Mutating a nanobody against a putative transcriptional regulator from Gammaproteobacteria

Target sequence: MKARIGIMSEQLIRIRLLAVAQGKYKPQENEPKIWYTSINAISQILRPENIELLRLMDSERPESLTKLSELTGRAKSNLSNTLKVLSEKGFVRLEQGNGKSLKPVALYTDFEIITDSELEHYLLQISIEQSAA

Starting nanobody, numbered sequentially along the chain: QVQLVETGGGLVQAGGSLRLSCAASGSTSGIVLMGWFRQAPGKEREFVATIFTTFPLTYYADSVKGRFTISRDNGKNMVYLQMHSLKPEDTAIYYCAAISIDSSGGLLIKDYWGQGTQVTVSS

Co-folded model of the target and the binder:
Amino acid sequence: MKARIGIMSEQLIRIRLLAVAQGKYKPQENEPKIWYTSINAISQILRPENIELLRLMDSERPESLTKLSELTGRAKSNLSNTLKVLSEKGFVRLEQGNGKSLKPVALYTDFEIITDSELEHYLLQISIEQSAA
Amino acid sequence: QVQLVETGGGLVQAGGSLRLSCAASGSTSGIVLMGWFRQAPGKEREFVATIFTTFPLTYYADSVKGRFTISRDNGKNMVYLQMHSLKPEDTAIYYCAAISIDSSGGLLIKDYWGQGTQVTVSS
Repeated sequence: MKARIGIMSEQLIRIRLLAVAQGKYKPQENEPKIWYTSINAISQILRPENIELLRLMDSERPESLTKLSELTGRAKSNLSNTLKVLSEKGFVRLEQGNGKSLKPVALYTDFEIITDSELEHYLLQISIEQSAA
Repeated sequence: QVQLVETGGGLVQAGGSLRLSCAASGSTSGIVLMGWFRQAPGKEREFVATIFTTFPLTYYADSVKGRFTISRDNGKNMVYLQMHSLKPEDTAIYYCAAISIDSSGGLLIKDYWGQGTQVTVSS
């Protein structure tokens, strides 16, 4: 499954929020549903080792953190920390397994990083019109 | 992840009233904006109303001002759309929407949509 991730400055993202709230901008069905403020911000999350982990989880579908530790050769504490971050950022879901174990589920295995200068110009124009009132 | 579920749609005669509800569940603490959009058959989805979660700032489409009221339950991540003086032109699928912000480790913005609830206004 592929994530479409938009990149837009914090200023523009906040302009978009207000424009959506005011009905001045309608999010398009084909635009990203996930936005980060920079490529550097997303790169701290989607490092090669984390992408490899997501793909392994999708292909092997481990039933527990213990099984994932066996598959990866990584310590469970290290994996737990990584999975917590990925879950907080919306790339992993932790499902209730049998007993006390949580089943880690990858939500995405492929990624598109998108910048959209036309959208940015449009949002800036909306912002200028609002402040000129 | 956030899940949005709409309820309260149905059939009503022109001039009648309905109240739509939207329940947000999951990781809801980051939600900053909730609202309603609608889509009539063969038409594009259009803005109806929005409300911020941190204070009661609301916005309405011109076509619903004075007839519809958006509100929220502070403790429950519930948003309501009270509709009065309904017209056949209000017939549509009504979608709940939310925008969340997560500022930990970089700014992350996510848009969420519900599955929609049908409102039909007969003459």

All structures and binding outcomes here come from computed predictions, not measurements.

The first design combines F52R, T54R, I99L and I109V, and is predicted to weaken affinity sharply. In the starting nanobody, Phe52 in CDR2 rests on target Ala21, while Thr54 has no steady partner. In CDR3, Ile99 meets target Leu17 and Val20, and Ile109 meets target Ile13 and Trp35. The variant has no reliable docking position. Adding charge and reshaping hydrophobic contacts could both hurt, so the start remains the working design.

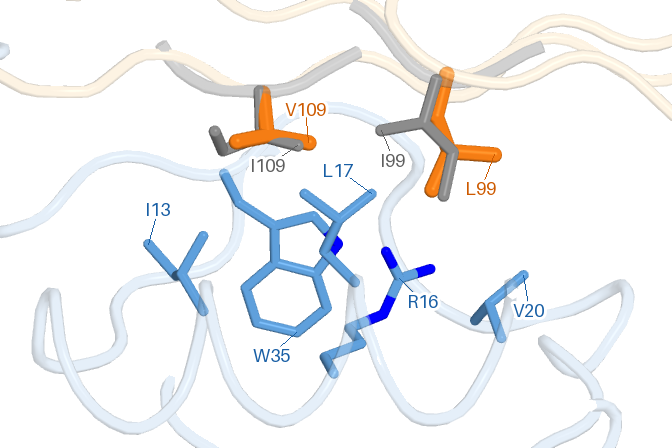
I109V and I99L near target Ile13, Leu17, Val20 and Trp35, with old side chains gray, new ones orange and target residues blue. The close-ups each come from a single predicted structure, whose polar contacts are dashed; the description keeps to bonds found in a majority of the models.

If the binder takes L33P, G106K, I109T and D111Y, it is expected to bind much less strongly. Leu33 in CDR1 normally covers target Leu17 and Ala21, Gly106 grazes target Lys89, and Asp111 forms a salt bridge with target Arg16. No dependable complex emerges. Possible causes include proline's rigid backbone, lysine near another lysine, polar threonine in a greasy site and the missing acid.

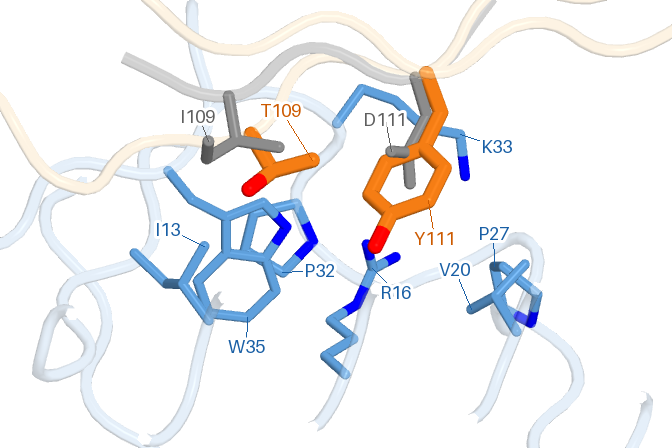
D111Y and I109T laid onto the earlier pose, near target Ile13, Arg16, Lys33 and Trp35.

With L107F and D111M, both in CDR3, predicted binding suffers badly. Leu107 lies against target Glu10 and Thr37, where a phenyl ring may fit poorly, and methionine cannot replace the charge that Asp111 offers target Arg16. The model finds no convincing placement, and either mutation could be responsible.

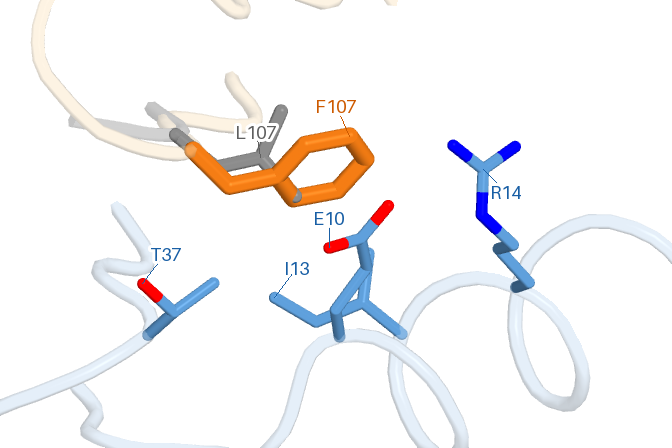
L107F beside target Glu10, Ile13, Arg14 and Thr37.

When F52K is applied alone, modelled binding weakens. The binder gives up the ring that covers target Ala21, and its placement becomes uncertain. A flexible, charged lysine is probably a poor partner for that small nonpolar side chain, so Phe52 stays.

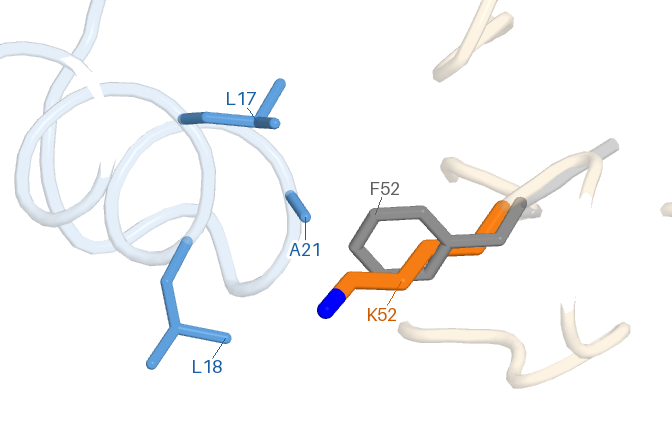
F52K beside target Leu17, Leu18 and Ala21.

The V32A variant's affinity is estimated to be close to that of the working design. Val32 in CDR1 touches target Leu17, which the shorter alanine no longer holds, while neighboring Leu33 picks up target Val20. The valine contact seems dispensable, or perhaps compensated. The working design keeps Val32.

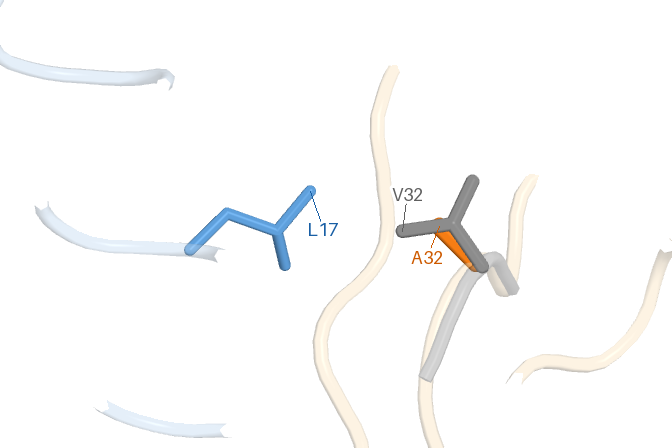
V32A beside target Leu17.

Think of F52V, G106R, L108H and K110N together as a large predicted downgrade. Besides shrinking the Ala21 contact, they put a positive charge near target Lys89 and a polar ring where Leu108 meets target Tyr36 and Lys89. They also replace Lys110, which hydrogen bonds to the Lys89 backbone. With no trustworthy complex, these effects can't be separated.

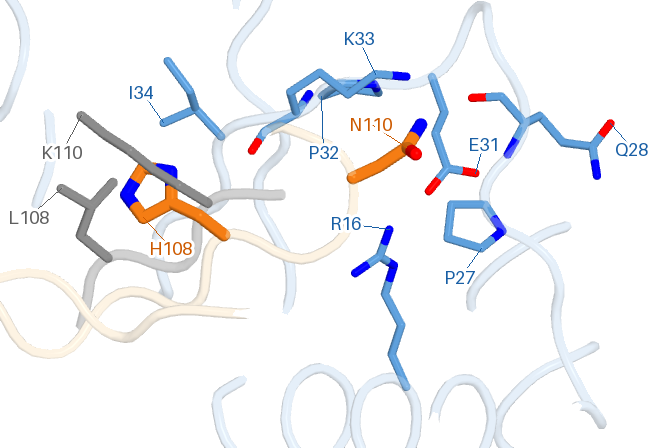
K110N and L108H laid onto the earlier pose, with target Arg16, Glu31, Lys33 and Ile34.

The pair T50V and I109F greatly weakens predicted affinity. Thr50 in CDR2 touches target Ala21 and hydrogen bonds to its backbone. Valine has a similar shape but no hydroxyl, and phenylalanine at 109 may crowd target Ile13 and Trp35. Both explanations are tentative, since the variant doesn't dock reliably.

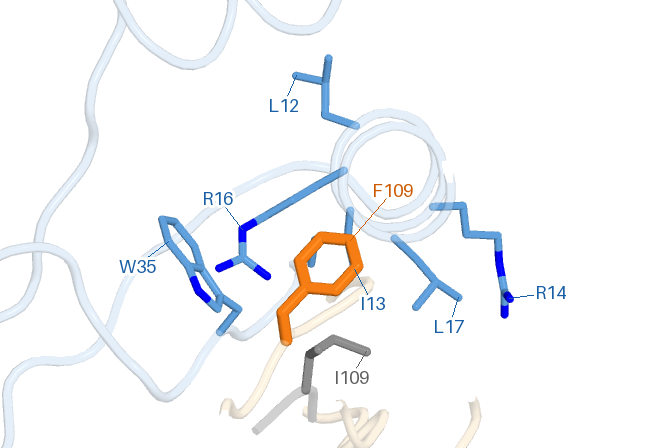
I109F laid onto the earlier pose, among target Ile13, Arg16, Leu17 and Trp35.

If the binder takes S103R and I109L, it is expected to bind more strongly. Ser103 in CDR3 has no regular contact, whereas arginine reaches target Glu10 for a salt bridge, despite the like charge of target Arg14 nearby. Leu109 preserves isoleucine's contacts with target Ile13 and Trp35, including the backbone hydrogen bond to Trp35, and binder Leu107 now reaches Ile13 too. The charge pair and the adjusted packing may both help. This becomes the working design.

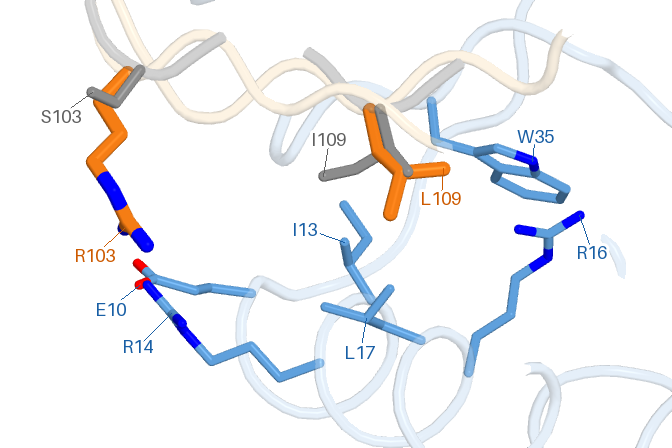
I109L and S103R with target Glu10, Ile13, Arg14 and Trp35.

With L108V, predicted binding improves. Leucine touches both target Tyr36 and Lys89, while valine keeps only Tyr36, so the contacts don't explain the gain. One possibility is that beta-branched valine favors the extended backbone with which this stretch of CDR3 pairs with the target's strand. The mutation is carried forward.

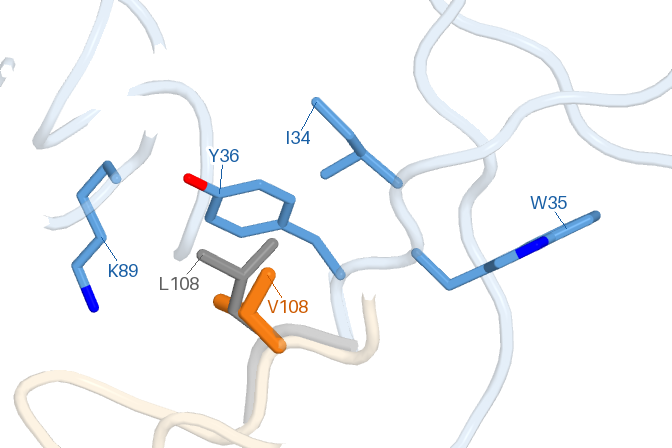
L108V beside target Ile34, Trp35, Tyr36 and Lys89.

When S104D, G105E, L107I and D111E are applied, modelled binding strengthens. Asp104 replaces serine's hydrogen bonding to target Lys89 with a salt bridge, while binder Asp102 loses its own bridge to that lysine. Glu105 touches and hydrogen bonds to target Ser38, where glycine has no lasting contact. Ile107 stays against target Glu10 and Ile13 and adds backbone hydrogen bonding to Thr37. The longer Glu111 retains the bridge to target Arg16, adds contact with Pro27 and no longer sits close to the like-charged Glu31.

Elsewhere, binder Trp113 gains target Lys33, Ile99 loses target Val20, and Lys110 loses a hydrogen bond to the backbone of target Glu88. No single mutation can take the credit, and all four enter the working design.

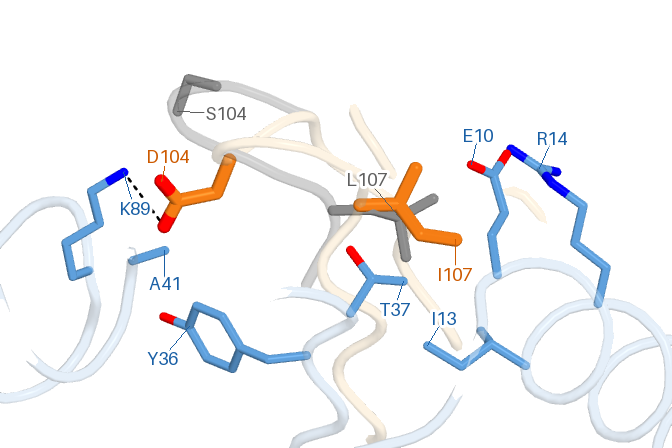
L107I and S104D with target Glu10, Ile13, Thr37 and Lys89.

The F52M variant's affinity is estimated to be far lower than that of the working design. Methionine fails to hold phenylalanine's contact with target Ala21, although binder Ile99 regains target Val20. Hydrophobicity alone seems insufficient here, and the flat, rigid ring probably matters. Phe52 stays.

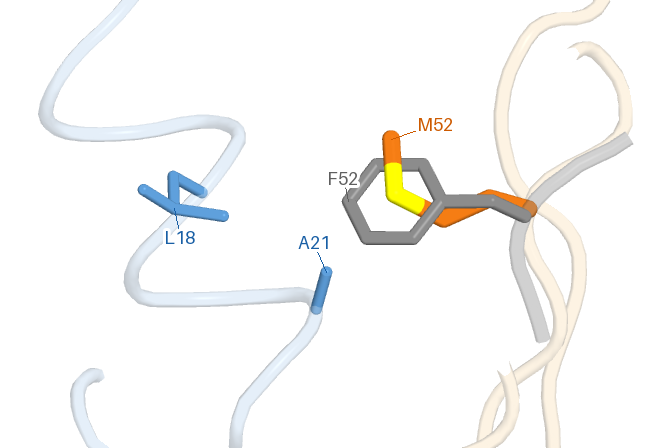
F52M beside target Leu18 and Ala21.

Think of I107V as a large predicted downgrade. Valine still meets target Glu10 and Thr37 and keeps the backbone pairing, but it loses Ile13 and the extra hydrogen bonding to Thr37. Binder Ile99 and Lys110 recover their contacts with target Val20 and Glu88, apparently without making up the difference. Isoleucine's extra carbon seems to fill useful space, and it is retained.

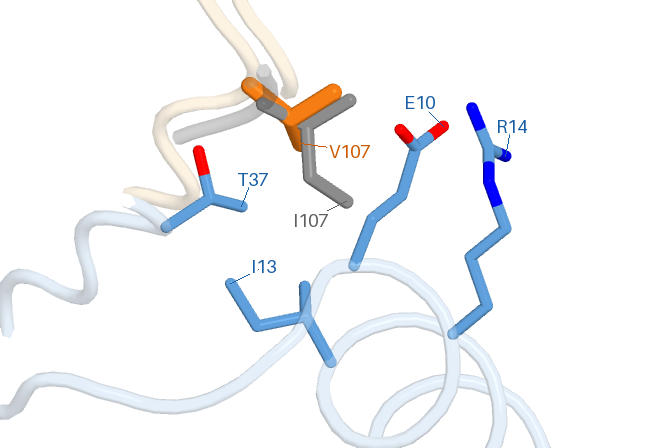
I107V beside target Glu10, Ile13, Arg14 and Thr37.

The pair E105M and L109Y sharply weakens predicted affinity. Met105 trades glutamate's hydrogen bond with target Ser38 for contact with target Gln44 and Ile45. Tyr109 keeps target Ile13 and Trp35, adds Leu17 and hydrogen bonds to Arg16, and binder Asp102 regains target Lys89. More contacts need not mean a better fit: the lost Ser38 bond or the ring's bulk may outweigh them. Neither mutation is kept.

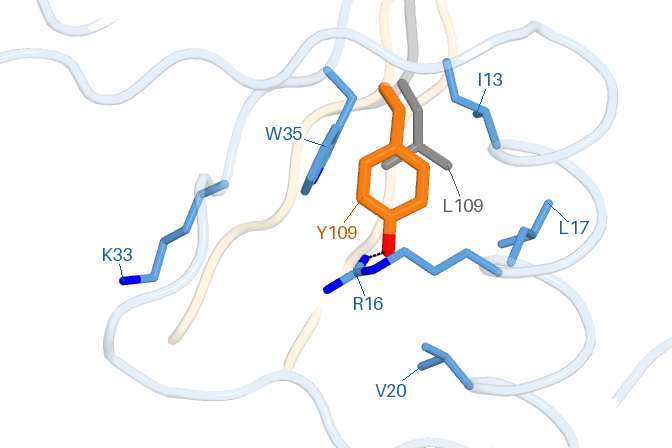
L109Y among target Ile13, Arg16, Leu17 and Trp35.

If the binder takes F52Y, Y59F, L109M and E111L, it is expected to bind much less strongly. The CDR2 mutations add a hydroxyl to one ring beside target Ala21 and remove it from another, which also touches target Gln22. Methionine brings more flexibility to the site by target Ile13 and Trp35, and leucine cannot form the bridge to target Arg16. That lost charge is a plausible cause, but without a credible complex it remains a guess.

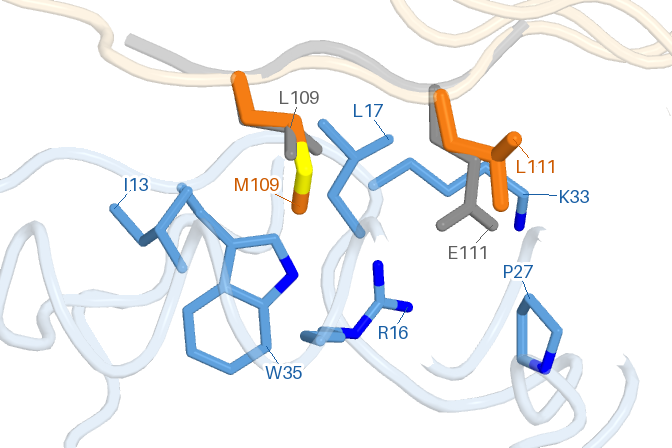
L109M and E111L laid onto the earlier pose, near target Ile13, Arg16, Lys33 and Trp35.

With T50W, predicted binding suffers badly, and the binder has no well-defined position. Tryptophan removes the hydroxyl that bonds to the backbone of target Ala21 and puts a large ring in its place. Together with the design containing T50V, this suggests that the site suits a small hydrogen bond donor.

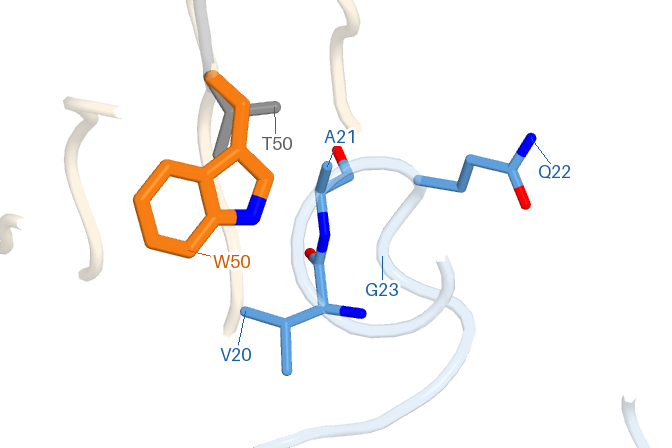
T50W laid onto the earlier pose, beside target Val20, Ala21, Gln22 and Gly23.

The best design overall carries S103R, S104D, G105E, L107I, L108V, I109L and D111E, all in CDR3. It is predicted to bind far better than the start, with a confidently modelled interface.

Final sequence: QVQLVETGGGLVQAGGSLRLSCAASGSTSGIVLMGWFRQAPGKEREFVATIFTTFPLTYYADSVKGRFTISRDNGKNMVYLQMHSLKPEDTAIYYCAAISIDRDEGIVLKEYWGQGTQVTVSS

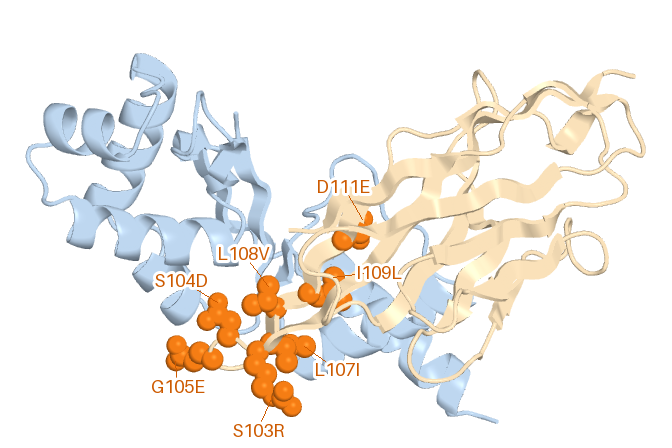
The whole final complex, with the target pale blue, the binder pale orange and the side chains that differ from the start as orange spheres.

Against this target, the predictions favor a CDR3 whose backbone pairs with target Lys33, Trp35 and Thr37, carrying aliphatic side chains of the right size: isoleucine at 107 against target Ile13, valine at 108 against Tyr36, and leucine at 109 against Ile13 and Trp35. Around these, they favor acids at 104, 105 and 111, facing target Lys89, Ser38 and Arg16, though those mutations are only tested together. Arg103 arrives in an improved design, but its bridge to target Glu10 is not among the final contacts.

On the helix bearing target Leu17 and Ala21, the predictions favor small, polar Thr50 and the ring of Phe52, alongside Leu33, Tyr59 and Ile99, while position 32 tolerates alanine. The binder's framework adds salt bridges from Glu44 and Arg45 to target Lys26 and Glu29. The clearest things to avoid are lysine or methionine at 52, tryptophan at 50 and valine at 107. Aromatic rings at 107 or 109 and loss of the acid at 111 also look unfavorable, although they appear only alongside other mutations.